Biochemist: This site on mitochondrial glutaredoxin-2 poses a chemical problem: a few greasy side chains lie on a helix among many charged ones, mostly acidic. How does a binder cover that surface without paying too much to strip water from the charges?

The target is MGGTVSDEVKLMVKNEIESHKVMVFSKTTCPYCVMAKNALKDAGVPYEVMELDQRSDGGQIQQVLQDITGASTVPRVFINGKCIGGGTETKAMQKNGQLLKLFQA

The starting minibinder, our first template, is PNLAALRGMTSREFFRAIMRAIRFLIRRGASARRIIRTVRRLYRRYLRANRIAPSRRRRRFLREVIELIRRKVAEHRRRHQ

Predicted complex (target, then binder):
């Protein structure tokens, strides 16, 4: 059961999503996170990343992602401030050309 | 921070700097109005220094920061009554 999330962490997560055209919340140890990153790289889409397993506030960040998107799992991928999903969704969009379209929108 | 220090600052660096400034000013007893004015000025300068266009989402984000400032100042005053 998650604890309360500080207002500062909530604002920090929102700042990351708002400030980067493509934002990935990730853990270095997660194969689906590698899949998402590779899909973005293969599509020629530059992205910003935050590795939650390298941060003391990683659990709070996941709670904010749960509150915003309904899912706390990584990867959580945002393009133009909108969550497009996790690793499998990102890969599917790369294969059908939607990743580049969303980045260019 | 001055304008030259703001240029090239990442959004993460700026966010940390602004939160540090807010905490400092609250501990020094600054009013919410003074802190909000300072934050608005810094945010405008940051956007200008980095040629970042204003947007509805950025204005919304700033309003959320302002609400945080009000809550934290009120909380601080309750502890020190």
């Amino acid at each position: 059961m998650g604890g309360t999330v500080s207002d500062e962490v909530k604002l920090m997560v929102k700042n990351e999503i708002e400030s980067h055209k493509v934002m990935v919340f990730s853990k270095t140890t997660c194969p689906y996170c590698v899949m998402a990153k590779n899909a973005l790289k293969d599509a020629g889409v530059p992205y910003e990343v935050m590795e939650l397993d390298q941060r003391s506030d990683g659990g709070q960040i996941q709670q904010v992602l749960q509150d915003i998107t309904g899912a706390s799992t990584v990867p959580r991928v945002f393009i133009n401030g909108k969550c497009i999903g996790g690793g499998t969704e990102t890969k599917a969009m790369q294969k059908n050309g939607q990743l580049l379209k969303l980045f260019q929108a | 921070p001055n304008l030259a220090a703001l240029r090239g600052m990442t959004s993460r660096e700026f966010f940390r700097a602004i939160m540090r400034a807010i905490r400092f000013l609250i501990r020094r007893g600054a009013s919410a109005r003074r802190i909000i004015r300072t934050v608005r000025r810094l945010y405008r300068r940051y956007l200008r220094a980095n040629r970042i266009a204003p947007s509805r989402r950025r204005r919304r984000f700033l309003r959320e920061v302002i609400e945080l400032i009000r809550r934290k100042v009120a909380e601080h005053r309750r502890r020190h009554q």

Structural biologist: We can compare each trial with the template, the best design so far. All structures and outcomes here are computed, with no experimental confirmation.

Biochemist: Can I order R12H/R57Q without worrying about losing binding?

Structural biologist: No, predicted binding drops sharply. Binder R12, on helix 1, forms salt bridges with target E16 and E48 and hydrogen-bonds to the V49 backbone. Binder R57, on helix 3, bonds to the target's N80 backbone. The variant cannot be placed reliably, and either loss could be responsible.

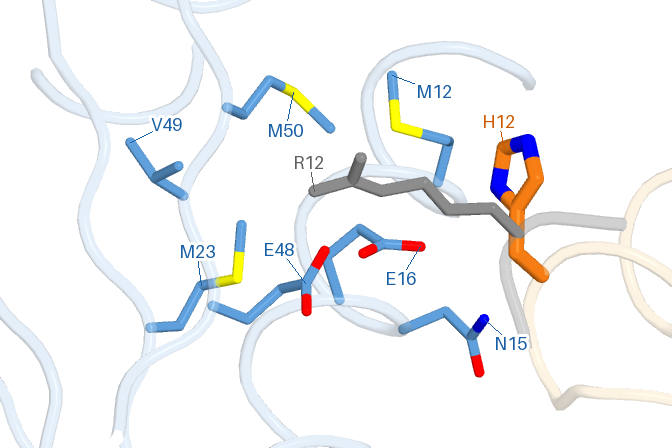
R12H near target E16, E48 and V49, with the old side chain gray, the new one orange and target residues blue. Only one of the repeated predictions is pictured each time, with dashes for its possible hydrogen bonds; a bond that most other predictions lack is treated as absent in the text.

Biochemist: Would the binder bind better or worse after F61K?

Structural biologist: Far worse, the prediction says. This helix 3 ring rests against target L11 and N15, and with lysine no convincing complex emerges. A charge probably makes a poor cover for leucine.

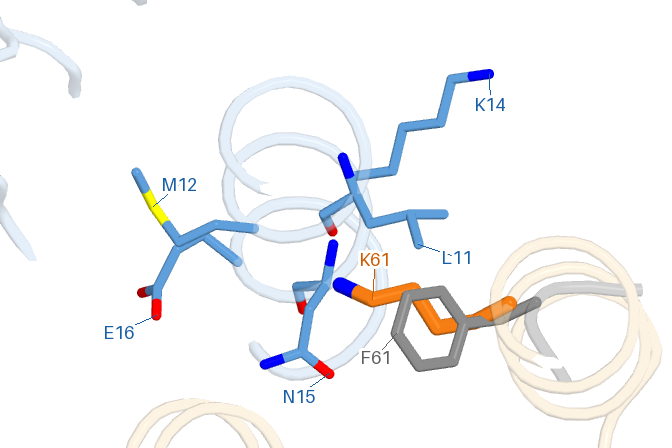
F61K laid onto the earlier pose, near target L11, K14 and N15.

Biochemist: Is S11A/R23Y expected to increase affinity?

Structural biologist: No, little change is expected, so the template stays. On helix 1, alanine keeps the backbone hydrogen bond to target N15, while tyrosine replaces a salt bridge to target E8 with packing.

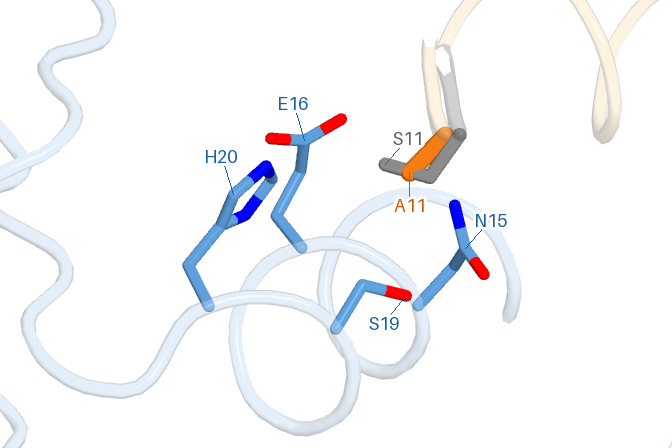
S11A near target N15, S19 and H20.

Biochemist: How does F15Y affect the thermodynamic favourability of binding?

Structural biologist: It is predicted to go down. Binder F15, on helix 1, nestles among target E8, L11, M12 and N15. Tyrosine adds hydrogen bonds to the E8 and M12 backbone, but these may not repay dehydrating its hydroxyl.

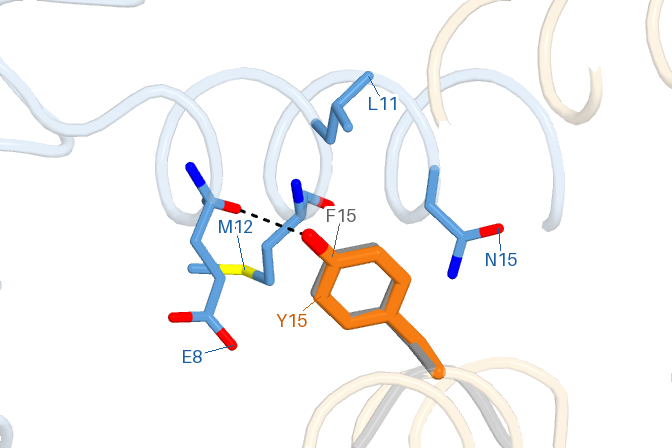
F15Y among target E8, L11, M12 and N15.

Biochemist: Can I order R58H/R71K without risking binding?

Structural biologist: Yes, binding is expected to improve, and this becomes the template. On helix 3, histidine gives up a salt bridge to target E18, while lysine keeps the bridge to target D7 and adds packing there. Neither mutation can be credited separately.

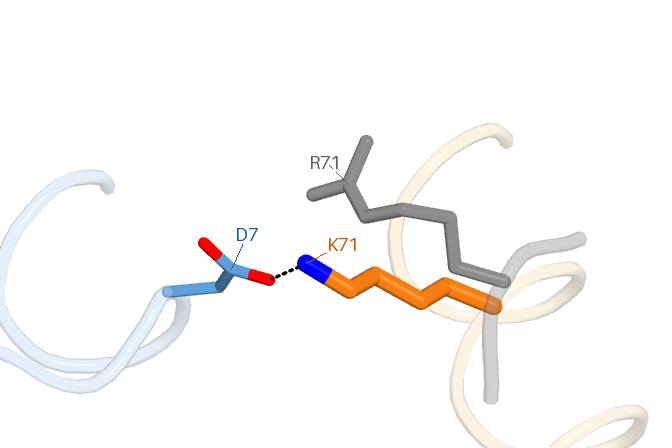
R71K beside target D7.

Biochemist: Is binding better or worse after R12K/L68R?

Structural biologist: Much worse, as modelled, and the binder shifts. Lysine leaves arginine's partners for target M12 and D57. Binder position 68, formerly against target D7, now puts a positive charge near target K14, where repulsion is plausible.

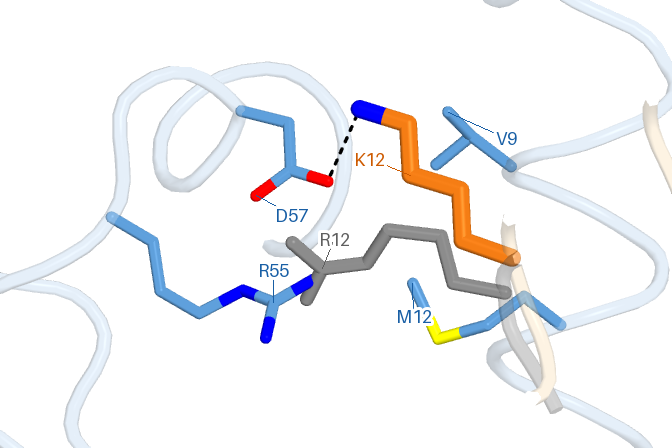
R12K near target M12, R55 and D57, with the old binder laid onto the new pose.

Biochemist: Should R12N alone increase affinity?

Structural biologist: No, a large decrease is expected. Asparagine still touches target E16 but loses both salt bridges and the bond to target V49. That suggests arginine's reach and charge matter here.

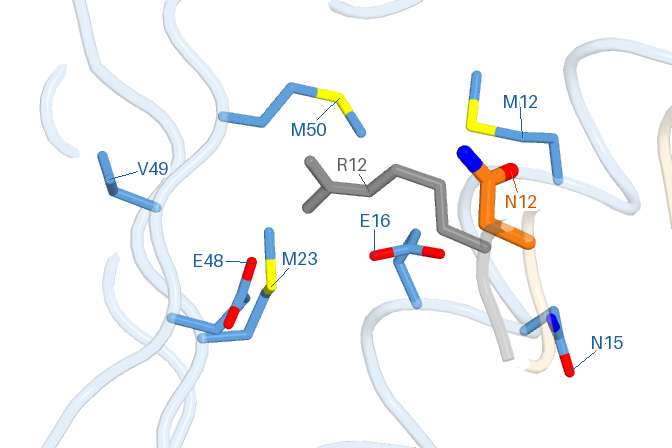
R12N near target E16, E48 and V49.

Biochemist: What does F15S/F61L do to the favourability of binding?

Structural biologist: It falls steeply in the prediction. Both binder rings cover target L11, and the smaller replacements yield no dependable arrangement, presumably because too much nonpolar surface is gone.

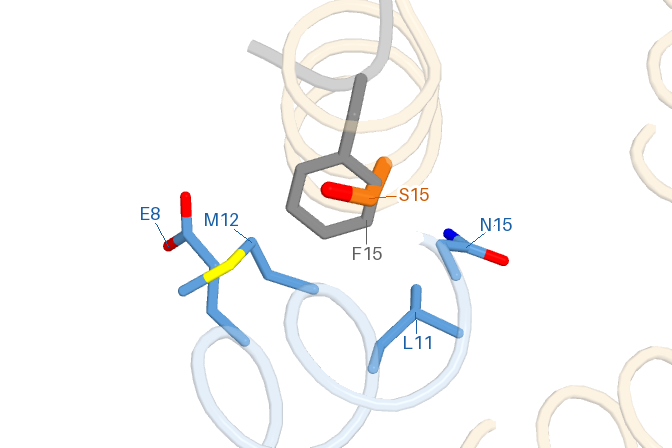
F15S near target E8, L11 and M12.

Biochemist: Is V65L safe to order?

Structural biologist: Yes, predicted binding improves, and the template takes it on. Like valine, leucine contacts target L11 from helix 3, and its extra carbon may improve the fit. Binder K72 also gains a salt bridge to target E8.

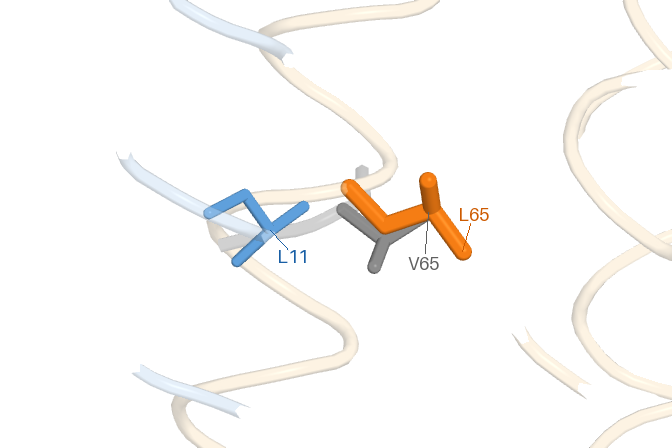
V65L beside target L11.

Biochemist: Would M19Y/R57T bind better or worse?

Structural biologist: Far worse, by prediction. In this template, binder M19 lies against target E8, and binder R57 against target E18. The variant has no trustworthy placement, so contacts cannot say which mutation hurts.

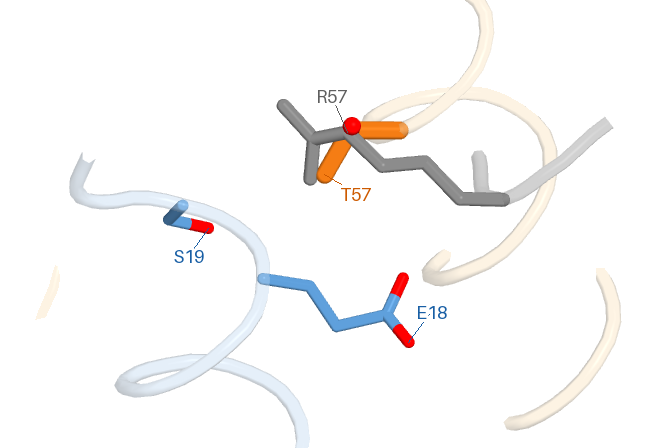
R57T near target E18 and S19.

Biochemist: Is E64S expected to raise affinity?

Structural biologist: No, a large drop is expected. This helix 3 glutamate leans on target L11 and pairs with target K14, whereas serine seems too short to do more than graze them. Binder K72 also loses its bridge to target E8.

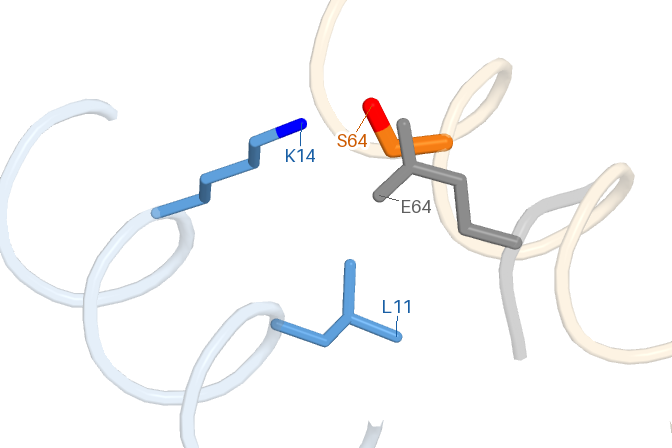
E64S near target L11 and K14.

Biochemist: How does the favourability of binding respond to M19K/R57T?

Structural biologist: It is computed to fall a long way. The old side chains contact target E8 and E18, and again no clear complex forms. Both trials containing R57T fare badly, but both also remove binder M19, so the cause stays open.

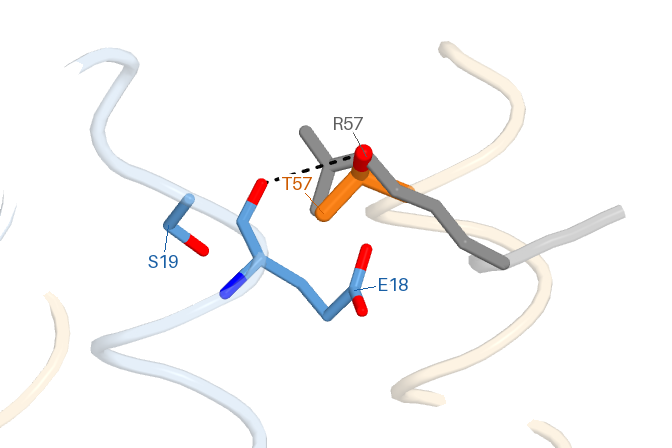
R57T beside target E18 and S19.

Biochemist: Can I order R57L/F61I and keep binding?

Structural biologist: No, a severe loss is predicted. Leucine still meets target E18, and isoleucine keeps target L11 while exchanging N15 for K14. Binder F15 and K72 both lose target E8. Perhaps a branched side chain cannot stand in for a flat ring, though the pair leaves that uncertain.

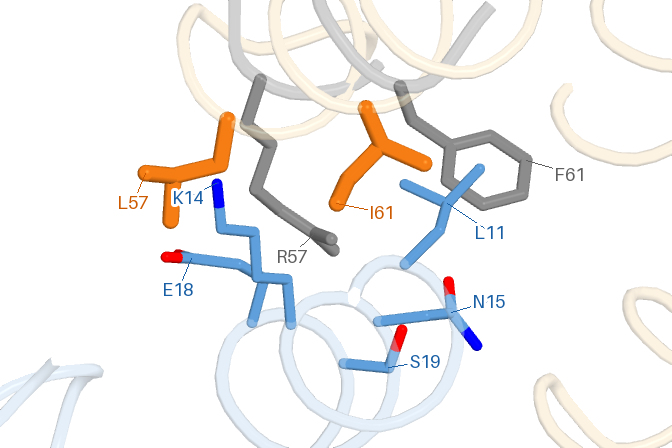
R57L/F61I near target L11, K14, N15 and E18.

Biochemist: Better or worse after F14N?

Structural biologist: Worse, according to the prediction. Neither side chain steadily touches the target, so direct contacts do not explain it. The phenylalanine may support the binder's own fold.

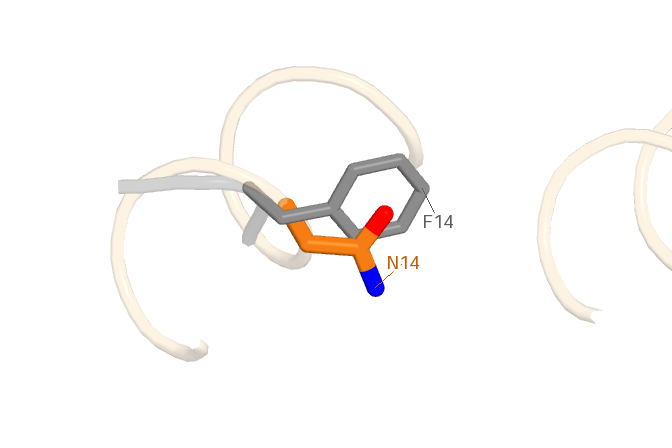
F14N, with no target residue close enough to be drawn.

Biochemist: Would you expect higher affinity from F15M/L68A?

Structural biologist: No, I expect much lower. Binder F15 covers target E8, L11 and M12, and binder L68 meets target D7 and E8. The variant finds no reliable seat. Both replacements are nonpolar, so size and shape probably matter too.

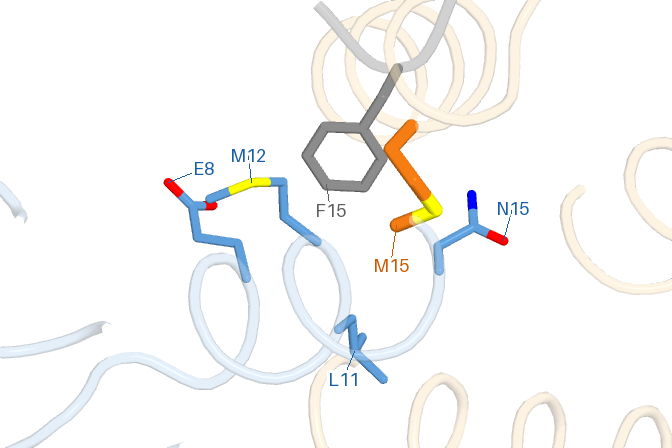
F15M near target E8, L11 and M12.

Biochemist: How does F15P/L65W affect the thermodynamics?

Structural biologist: Modelled binding becomes far less favourable. Both original residues touch target L11, and the variant's position is unresolved. Proline could distort helix 1, and tryptophan could crowd the interface.

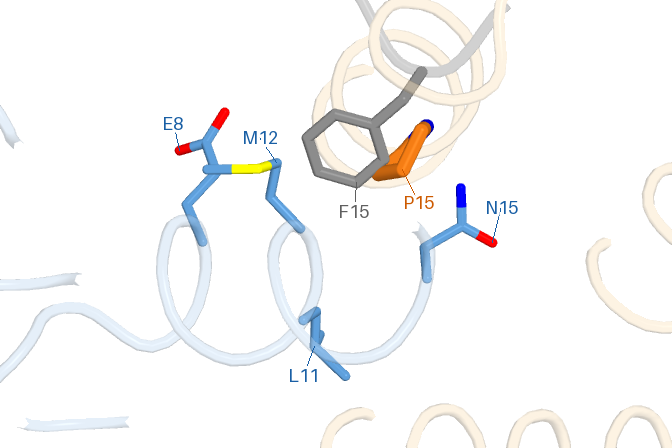
F15P near target E8, L11, M12 and N15.

Biochemist: Could I order S11L/L68F without losing binding?

Structural biologist: No, predicted binding drops heavily. Leucine presses on target S19, which serine only brushes. Phenylalanine keeps target D7 and E8 and adds L11, but binder E64 and L65 lose that leucine, and binder E75 approaches the similarly charged target D7. Either mutation could be the cause.

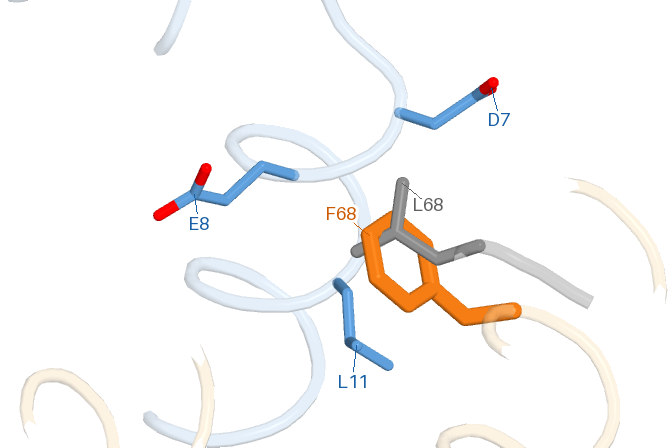
L68F near target D7, E8 and L11.

Biochemist: Would R12H by itself bind better or worse?

Structural biologist: Far worse in the prediction. Histidine only skims the target, losing arginine's links to target E16, E48 and V49. Being shorter and mostly neutral, it probably cannot span the two acids.

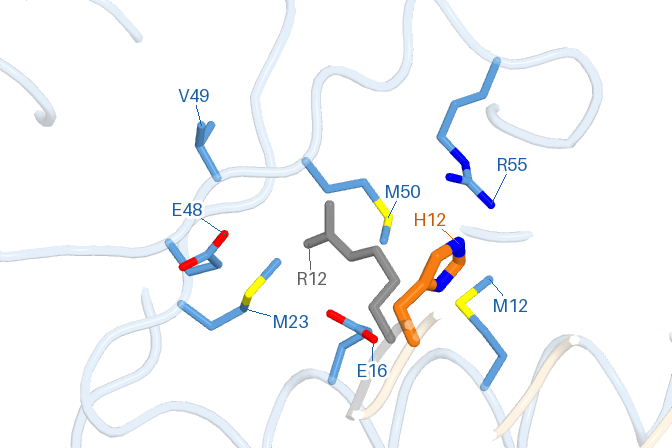
R12H near target M12, E16, E48 and V49.

Biochemist: Is E64S/L68F expected to increase affinity?

Structural biologist: Yes, an increase is expected, and both enter the template. Serine gives up the bridge to target K14, while phenylalanine extends across target D7, E8 and L11. Binder S11 gains hydrogen bonds to target N15 and H20. Since E64S alone fares so badly, L68F makes the difference in this background. Perhaps serine leaves room for the ring, but L68F is never tried alone.

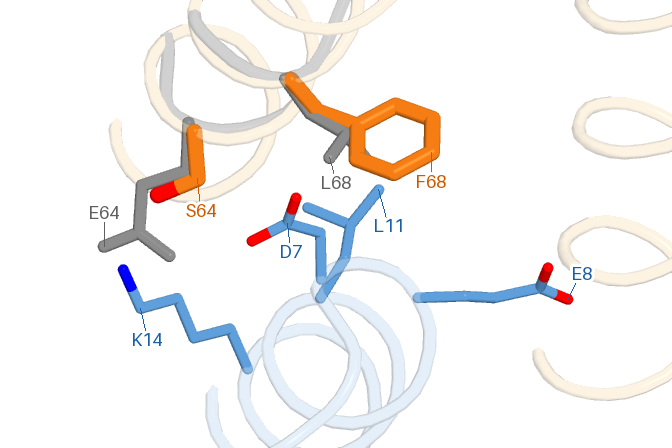
E64S/L68F near target D7, E8, L11 and K14, with the old binder laid onto the new pose.

Biochemist: Which design is best overall?

Structural biologist: That one, carrying R58H/E64S/V65L/L68F/R71K. It is predicted to bind far better than the start, with a confidently modelled interface.

Its sequence is PNLAALRGMTSREFFRAIMRAIRFLIRRGASARRIIRTVRRLYRRYLRANRIAPSRRHRRFLRSLIEFIRKKVAEHRRRHQ

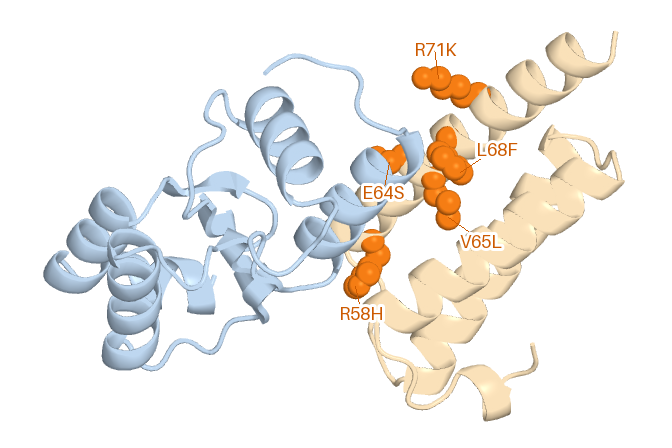
The final complex, with the target pale blue, the binder pale orange and side chains that differ from the start as orange spheres.

Biochemist: So what does this target want from a binder?

Structural biologist: The predictions favour nonpolar cover over target L11, supplied by binder F15, F61, F68 and M19. Leucine is preferred to valine at binder position 65, although its direct contact disappears in the final design.

Around that patch, they favour positive side chains facing the acids. The clearest case is binder R12, which joins target E16, E48 and the V49 backbone. Binder R23 also pairs with target E8, binder R60 with target E18, and binder K71 and K72 with target D7. Not every salt bridge appears necessary, since the best design gives up those from positions 58 and 64.

They argue against replacing binder R12, adding a hydroxyl to F15, putting lysine at position 61 or swapping F14 for asparagine. They also favour judging neighbouring mutations together, since serine at binder position 64 does well with F68 and badly without it.